# Nanobody contacts on a bacterial peptidase M15A domain

This site on a bacterial peptidase M15A C-terminal domain-containing protein posed a problem of mixed chemistry. Its helices offered leucine and valine side chains, whereas the adjoining glycine-rich loops presented polar backbone and charged groups that are costly to bury without a partner. All structures and binding outcomes described here were computed, and none was measured in an assay.

Target sequence: MPKRRITEHFTMDELVFSQTALRLGIDNTPTAETQRNLVLLARFLEDVRALLGDSPLVISSGYRSPALNQRIGGSLNSAHMSGLAADFTVPAAGTVLQVCRVIERSGLGFEQLIHEFGGWVHLAIPPAGRAASRRVNSIFAGTGYMAGIRPKPTPIE

Starting nanobody sequence: QVQLQESGGGLVQPGGSLRLSCAASGFTVDDYHLGWFRQAPGKEREFVAASLAGLPLKNYADSVKGRFTISTDNAKNTVYLQMNSLNSGDTAVYYCAAVKYPRGPLTRPEEYDYWGQGTQVTVSS

Folding the sequences together gives this model.
Amino acid sequence: MPKRRITEHFTMDELVFSQTALRLGIDNTPTAETQRNLVLLARFLEDVRALLGDSPLVISSGYRSPALNQRIGGSLNSAHMSGLAADFTVPAAGTVLQVCRVIERSGLGFEQLIHEFGGWVHLAIPPAGRAASRRVNSIFAGTGYMAGIRPKPTPIE
Amino acid sequence: QVQLQESGGGLVQPGGSLRLSCAASGFTVDDYHLGWFRQAPGKEREFVAASLAGLPLKNYADSVKGRFTISTDNAKNTVYLQMNSLNSGDTAVYYCAAVKYPRGPLTRPEEYDYWGQGTQVTVSS
Repeated sequence: MPKRRITEHFTMDELVFSQTALRLGIDNTPTAETQRNLVLLARFLEDVRALLGDSPLVISSGYRSPALNQRIGGSLNSAHMSGLAADFTVPAAGTVLQVCRVIERSGLGFEQLIHEFGGWVHLAIPPAGRAASRRVNSIFAGTGYMAGIRPKPTPIE
Repeated sequence: QVQLQESGGGLVQPGGSLRLSCAASGFTVDDYHLGWFRQAPGKEREFVAASLAGLPLKNYADSVKGRFTISTDNAKNTVYLQMNSLNSGDTAVYYCAAVKYPRGPLTRPEEYDYWGQGTQVTVSS
């Protein structure tokens, strides 16, 4: 199938694809409004990519339908359900921790930035017309959400 | 007062090497994203290289990848551009630049708050 590009480096397919949804037969088709949000998200991710030296973003999660979000245990207020968040890594630029810190130290207008489990960056944008809150957190197994970008805790033996 | 001062430009033969220096005062180079730009006569100022604060990542224009290296010396508060395998297309005035909180891509001159006065590099046989 031809891939539908919505910006220079991002396609709608990569922002909505879910192996879990496919395996479980869950419809992960965004509404027209959510697709408009995904266009805004893709444009923002272009700015993130450019900030990080044009390093490719490896997207692991973008849009999640309410059904998919529920099945994976996602938050009831997840920005992924509105097409306003993405989870990604940028291996060519640095570790997840380093990438989070550079995004935090930027002037980019994100709504939320989370260092999740040492495994990926969660980045959300505000809805169109709203000012960005620039909330910054970290979460690891057993910690709950903590303020700021923090390194993954060392396991205790 | 923030200042950037380039040095190390000059005349060099094709295939030669040159190292540019950019001394900073009024801020610490490891707290800032640092860039090198160049401008040939009659052309727009173009991106050459950037060093992102807090990352090992160095970003280079395609035309200089593998030939140029950006680096810093925190003890001397100086950023460098090592230029190898120079050709006539590298002839330009080279500028260093700095920004603490960029709002967009570091390849755009508009993202940088502070600029040096430039140093001339001329590659001729």

Residues were numbered sequentially along each chain, not by an antibody scheme. Edits always refer to the binder, and each mutant was built from, and compared with, the best design so far.

## The CDR2 tip

After L55P, the binder showed a predicted loss in affinity. The leucine had rested against target helix residues Q98 and V102, whereas the mutant could not be placed reliably. Proline probably lacked the reach to cover this patch, or constrained the loop unfavorably. Leucine was kept.

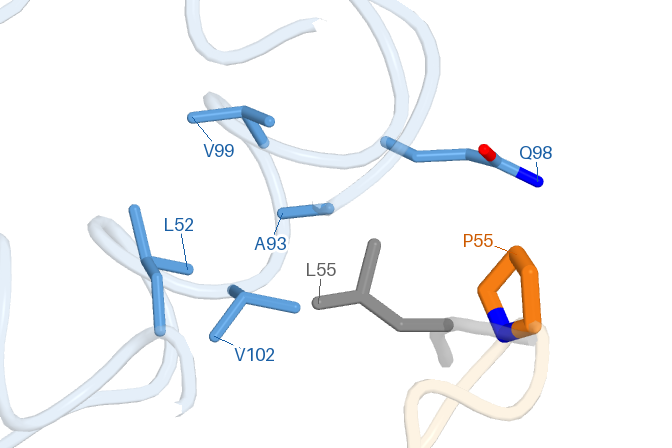
L55P is overlaid on the earlier pose near target Q98 and V102, with the old side chain gray, the new one orange and target residues blue. Each close-up shows one of several predicted models, with close polar atoms joined by dashes; only those that persist from model to model count as bonds in the text.

For P56I, the predicted change in binding was a decrease. The proline had only grazed target A93 and Q98, yet its replacement left the binding geometry uncertain. It may have served mainly to shape CDR2, and it was retained.

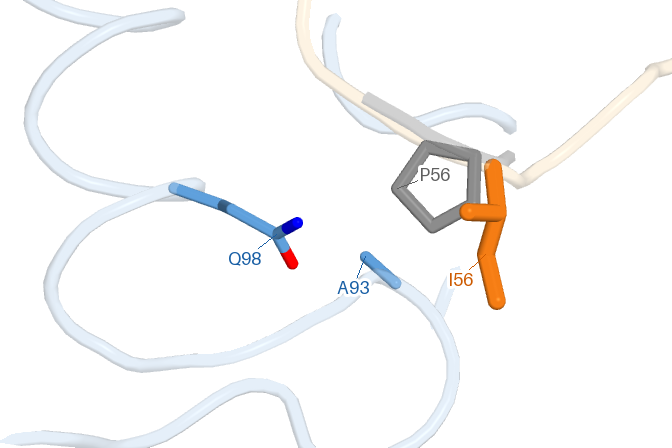
P56I is shown beside target A93 and Q98.

## The CDR3 and CDR2 contact surfaces

Carrying P105G, the binder was greatly improved in predicted binding. This CDR3 proline had lain against target A50, while glycine only brushed A50 and L51. Binder L57 also gained contact with target G53. Removing the rigid ring may have let the loops settle more comfortably, although the contacts alone did not explain so large a gain. The edit was carried forward.

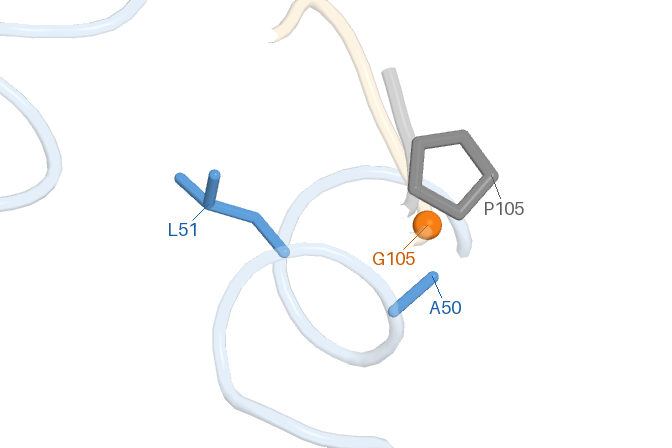
P105G is shown beside target A50 and L51.

With L55Y and P102Q together, the binder was predicted to hold the target far more loosely, and no dependable pose emerged. Binder L55 had covered target A93, Q98 and V102, while binder P102 had met target L51 and formed a backbone-to-backbone hydrogen bond with G107. Tyrosine may have been too bulky, or glutamine too flexible and polar, but their effects could not be separated. Both were discarded.

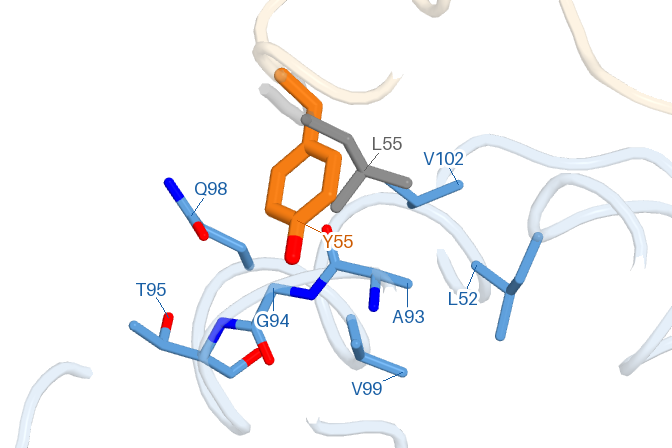
L55Y is overlaid on the earlier pose near target A93, Q98 and V102.

For the L55V and L57R mutant, the computed affinity improved. Valine preserved the leucine's contacts with target A93, Q98 and V102. Arginine still lay along target G53 and A93, but added hydrogen bonds to the G53 backbone and to S55, and binder N59 gained one to target D54. A long side chain with a polar tip plausibly suited this loop, though this mutant alone could not assign the credit. Both edits were adopted.

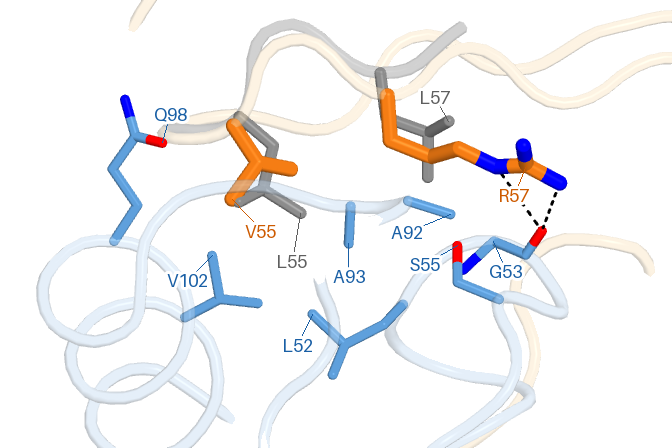
L55V and L57R are shown with target G53, S55, A93, Q98 and V102.

With K100W applied, modelled binding was sharply reduced. The CDR3 lysine had made only marginal contact with target R105, and the tryptophan mutant had no trustworthy pose. The large ring might have disturbed the loop, but the contacts offered no clear explanation. Lysine stayed.

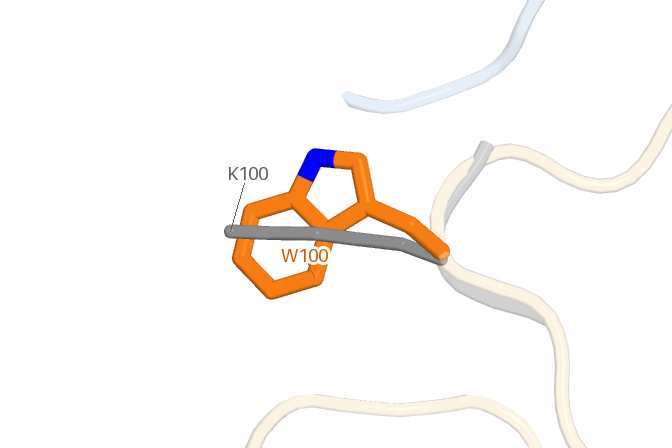
K100W is overlaid on the earlier pose, with no target residue close enough to be drawn.

After the reversion R57L, the binder showed a predicted drop in affinity. Leucine retained contact with target A93 but lost G53 and the arginine's hydrogen bonds, and the bond from binder N59 to target D54 also disappeared. Because binder V55 was unchanged, this mutant isolated a contribution from arginine, which was kept.

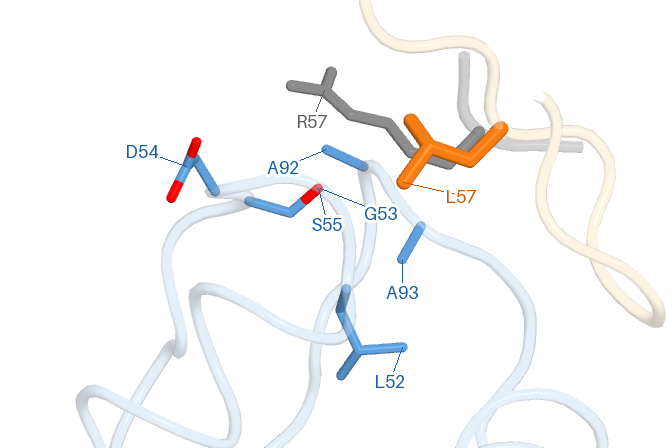
R57L is shown with target G53, D54, S55 and A93.

## CDR3 and the surroundings of target R105

For Y101I with P109L, the predicted change in binding was an increase. The tyrosine had leaned on target R105, whereas isoleucine rested against target S106. Binder position 109 had no persistent target contact as either residue. A better local fit or an indirect change in CDR3 shape could have been responsible, and both edits were carried forward.

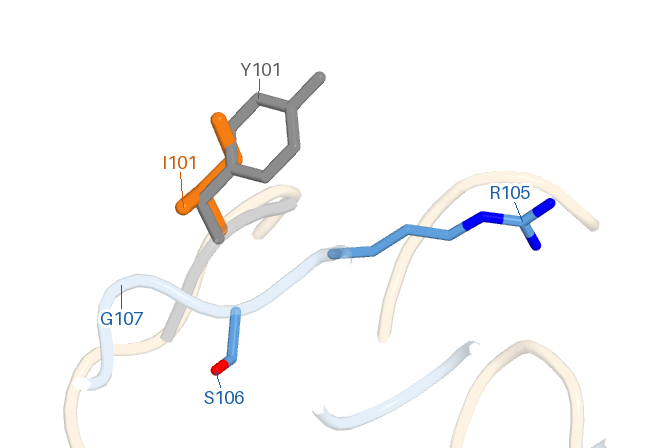
Y101I is shown with target R105, S106 and G107.

Carrying E111Q, the binder was essentially unchanged in predicted binding. Neither side chain engaged the target consistently, so the charge at this CDR3 position appeared to matter little. The best design so far kept its glutamate.

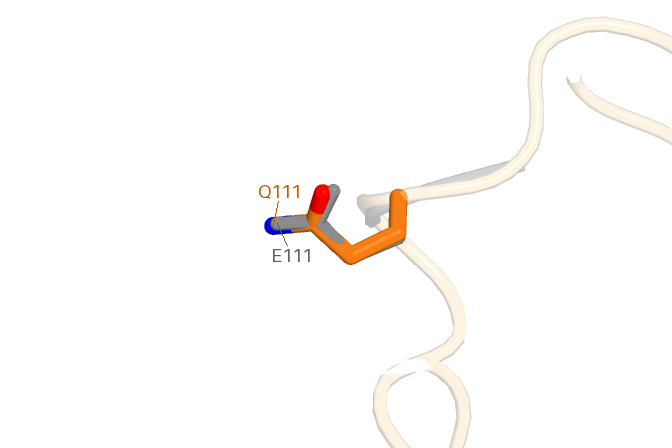
E111Q is shown, with no target residue close enough to be drawn.

Once G54L was introduced in CDR2, the binder was predicted to bind more tightly. Glycine had scarcely reached target Q98 and V102, whereas leucine lay against target R101, V102 and R105, probably exploiting the valine and the nonpolar stems of the arginines. Target R105 also gained a salt bridge with binder D31 in CDR1, along with packing and a backbone hydrogen bond from binder K100. Binder P56 lost its contact with target A93. The edit was adopted.

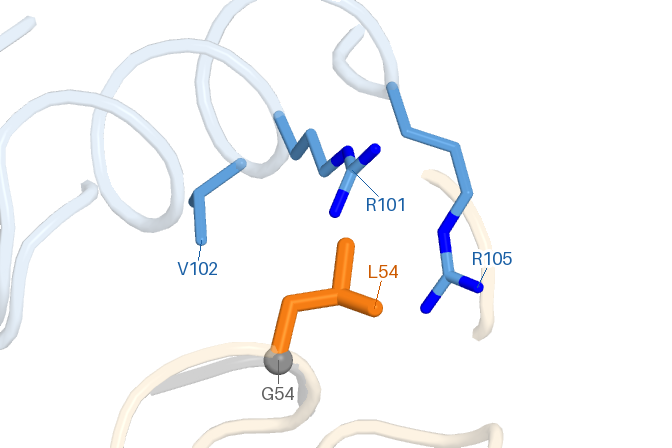
G54L is shown with target R101, V102 and R105.

For the P102H mutant, the computed affinity declined steeply. Histidine only skimmed target L51, S106 and G107, losing the proline's packing on L51 and its backbone hydrogen bond with G107. Hydrogen bonds from binder D31 and N59 and the contact of binder V55 with target V102 were also lost, despite new packing by binder P56 and R103. Proline, which was kept, probably held the backbone in register with the target loop.

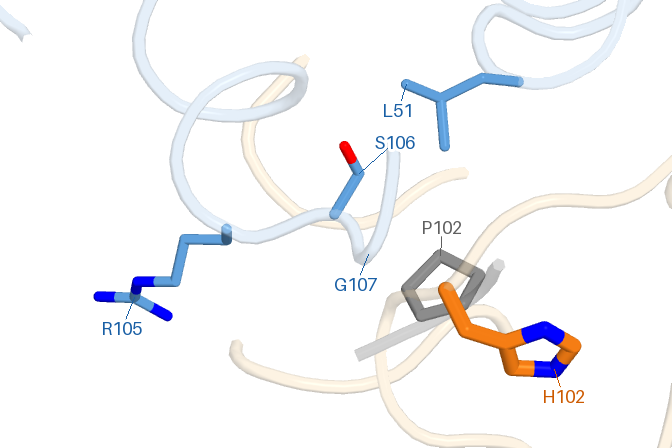
P102H is shown with target L51, S106 and G107.

With R103P applied, modelled binding was greatly reduced. Arginine had only lightly touched target G107 and L108, and proline was similarly peripheral at D47 and L108. Binder H33 gained a hydrogen bond to the target L51 backbone, but binder D31 and N59 lost hydrogen bonds, and R57 no longer packed against target G53. Consecutive prolines may have distorted CDR3 and shifted the whole binder. The edit was dropped.

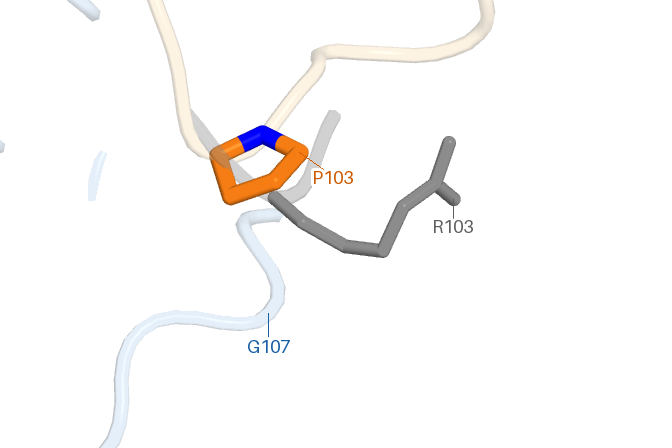
R103P is shown beside target G107.

## The helix end and loop around target G53

After L52Q, the binder showed a large predicted loss in affinity and could not be positioned with confidence. This CDR2 leucine had sat against the target's own L52 and G53. A polar amide was presumably a poor partner for that hydrophobic spot, and leucine was retained.

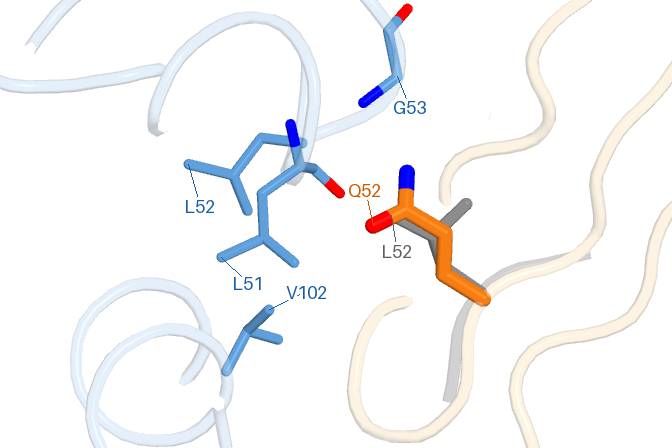
Binder L52Q is shown with target L51, L52, G53 and V102.

For G104F with L106W, the predicted change in binding was a large decrease. Both original CDR3 residues had made only glancing contact with the target helix. Phenylalanine reached target D47, while tryptophan lay on G53 and D54 and hydrogen-bonded to the A50 backbone. Binder R57 gained a bond to the target A92 backbone but lost its packing on G53, and binder N59 and K100 lost hydrogen bonds. The added bulk seemed to displace established interactions, though neither edit was tested alone. Both were discarded.

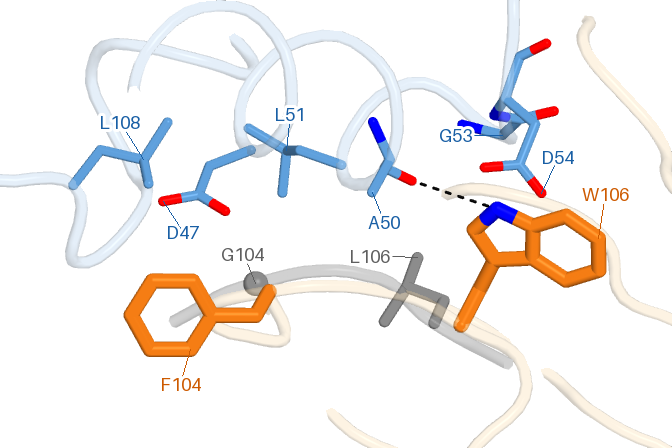
G104F and L106W are shown with target D47, A50, G53 and D54.

Carrying R57F, the binder was severely impaired in predicted binding. Phenylalanine still covered target G53 and A93 but could not reproduce the arginine's hydrogen bonds, and binder L52, V55 and P56 each lost some packing. As with leucine, nonpolar contact appeared insufficient here, and arginine was kept.

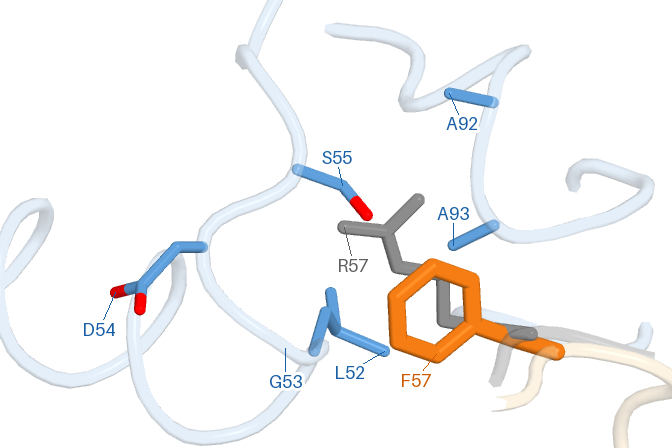
R57F is shown with target G53, S55 and A93.

## The complete interface

The best design overall combined G54L, L55V, L57R, Y101I, P105G and P109L. It was predicted to bind far better than the starting nanobody, with a confidently modelled interface.

Final nanobody sequence: QVQLQESGGGLVQPGGSLRLSCAASGFTVDDYHLGWFRQAPGKEREFVAASLALVPRKNYADSVKGRFTISTDNAKNTVYLQMNSLNSGDTAVYYCAAVKIPRGGLTRLEEYDYWGQGTQVTVSS

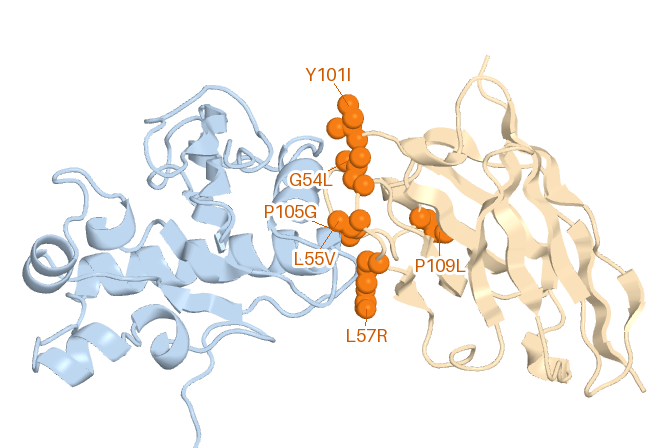
The final complex is shown with the target pale blue, the binder pale orange and the side chains that differ from the start as orange spheres.

The predictions favored aliphatic side chains at binder positions 52, 54 and 55, covering target L52, A93 and the helix around V102, with proline beside them at 56. The target loop from G53 to S55 was best served by hydrogen-bonding partners, namely binder R57 and N59. Target R105 was met by the acidic binder D31 and by K100, despite the lysine's like charge. In CDR3, the models favored proline at 102 against target L51 and G107, and glycine over proline at 105. Isoleucine at 101 and leucine at 109 were supported only as a pair.

The predictions disfavored glutamine at binder position 52, nonpolar replacements at 57, new prolines at 55 or 103, tryptophan at 100 and paired aromatics at 104 and 106. Additional contacts appeared useful only when the loop shapes and the surrounding hydrogen bonds were preserved.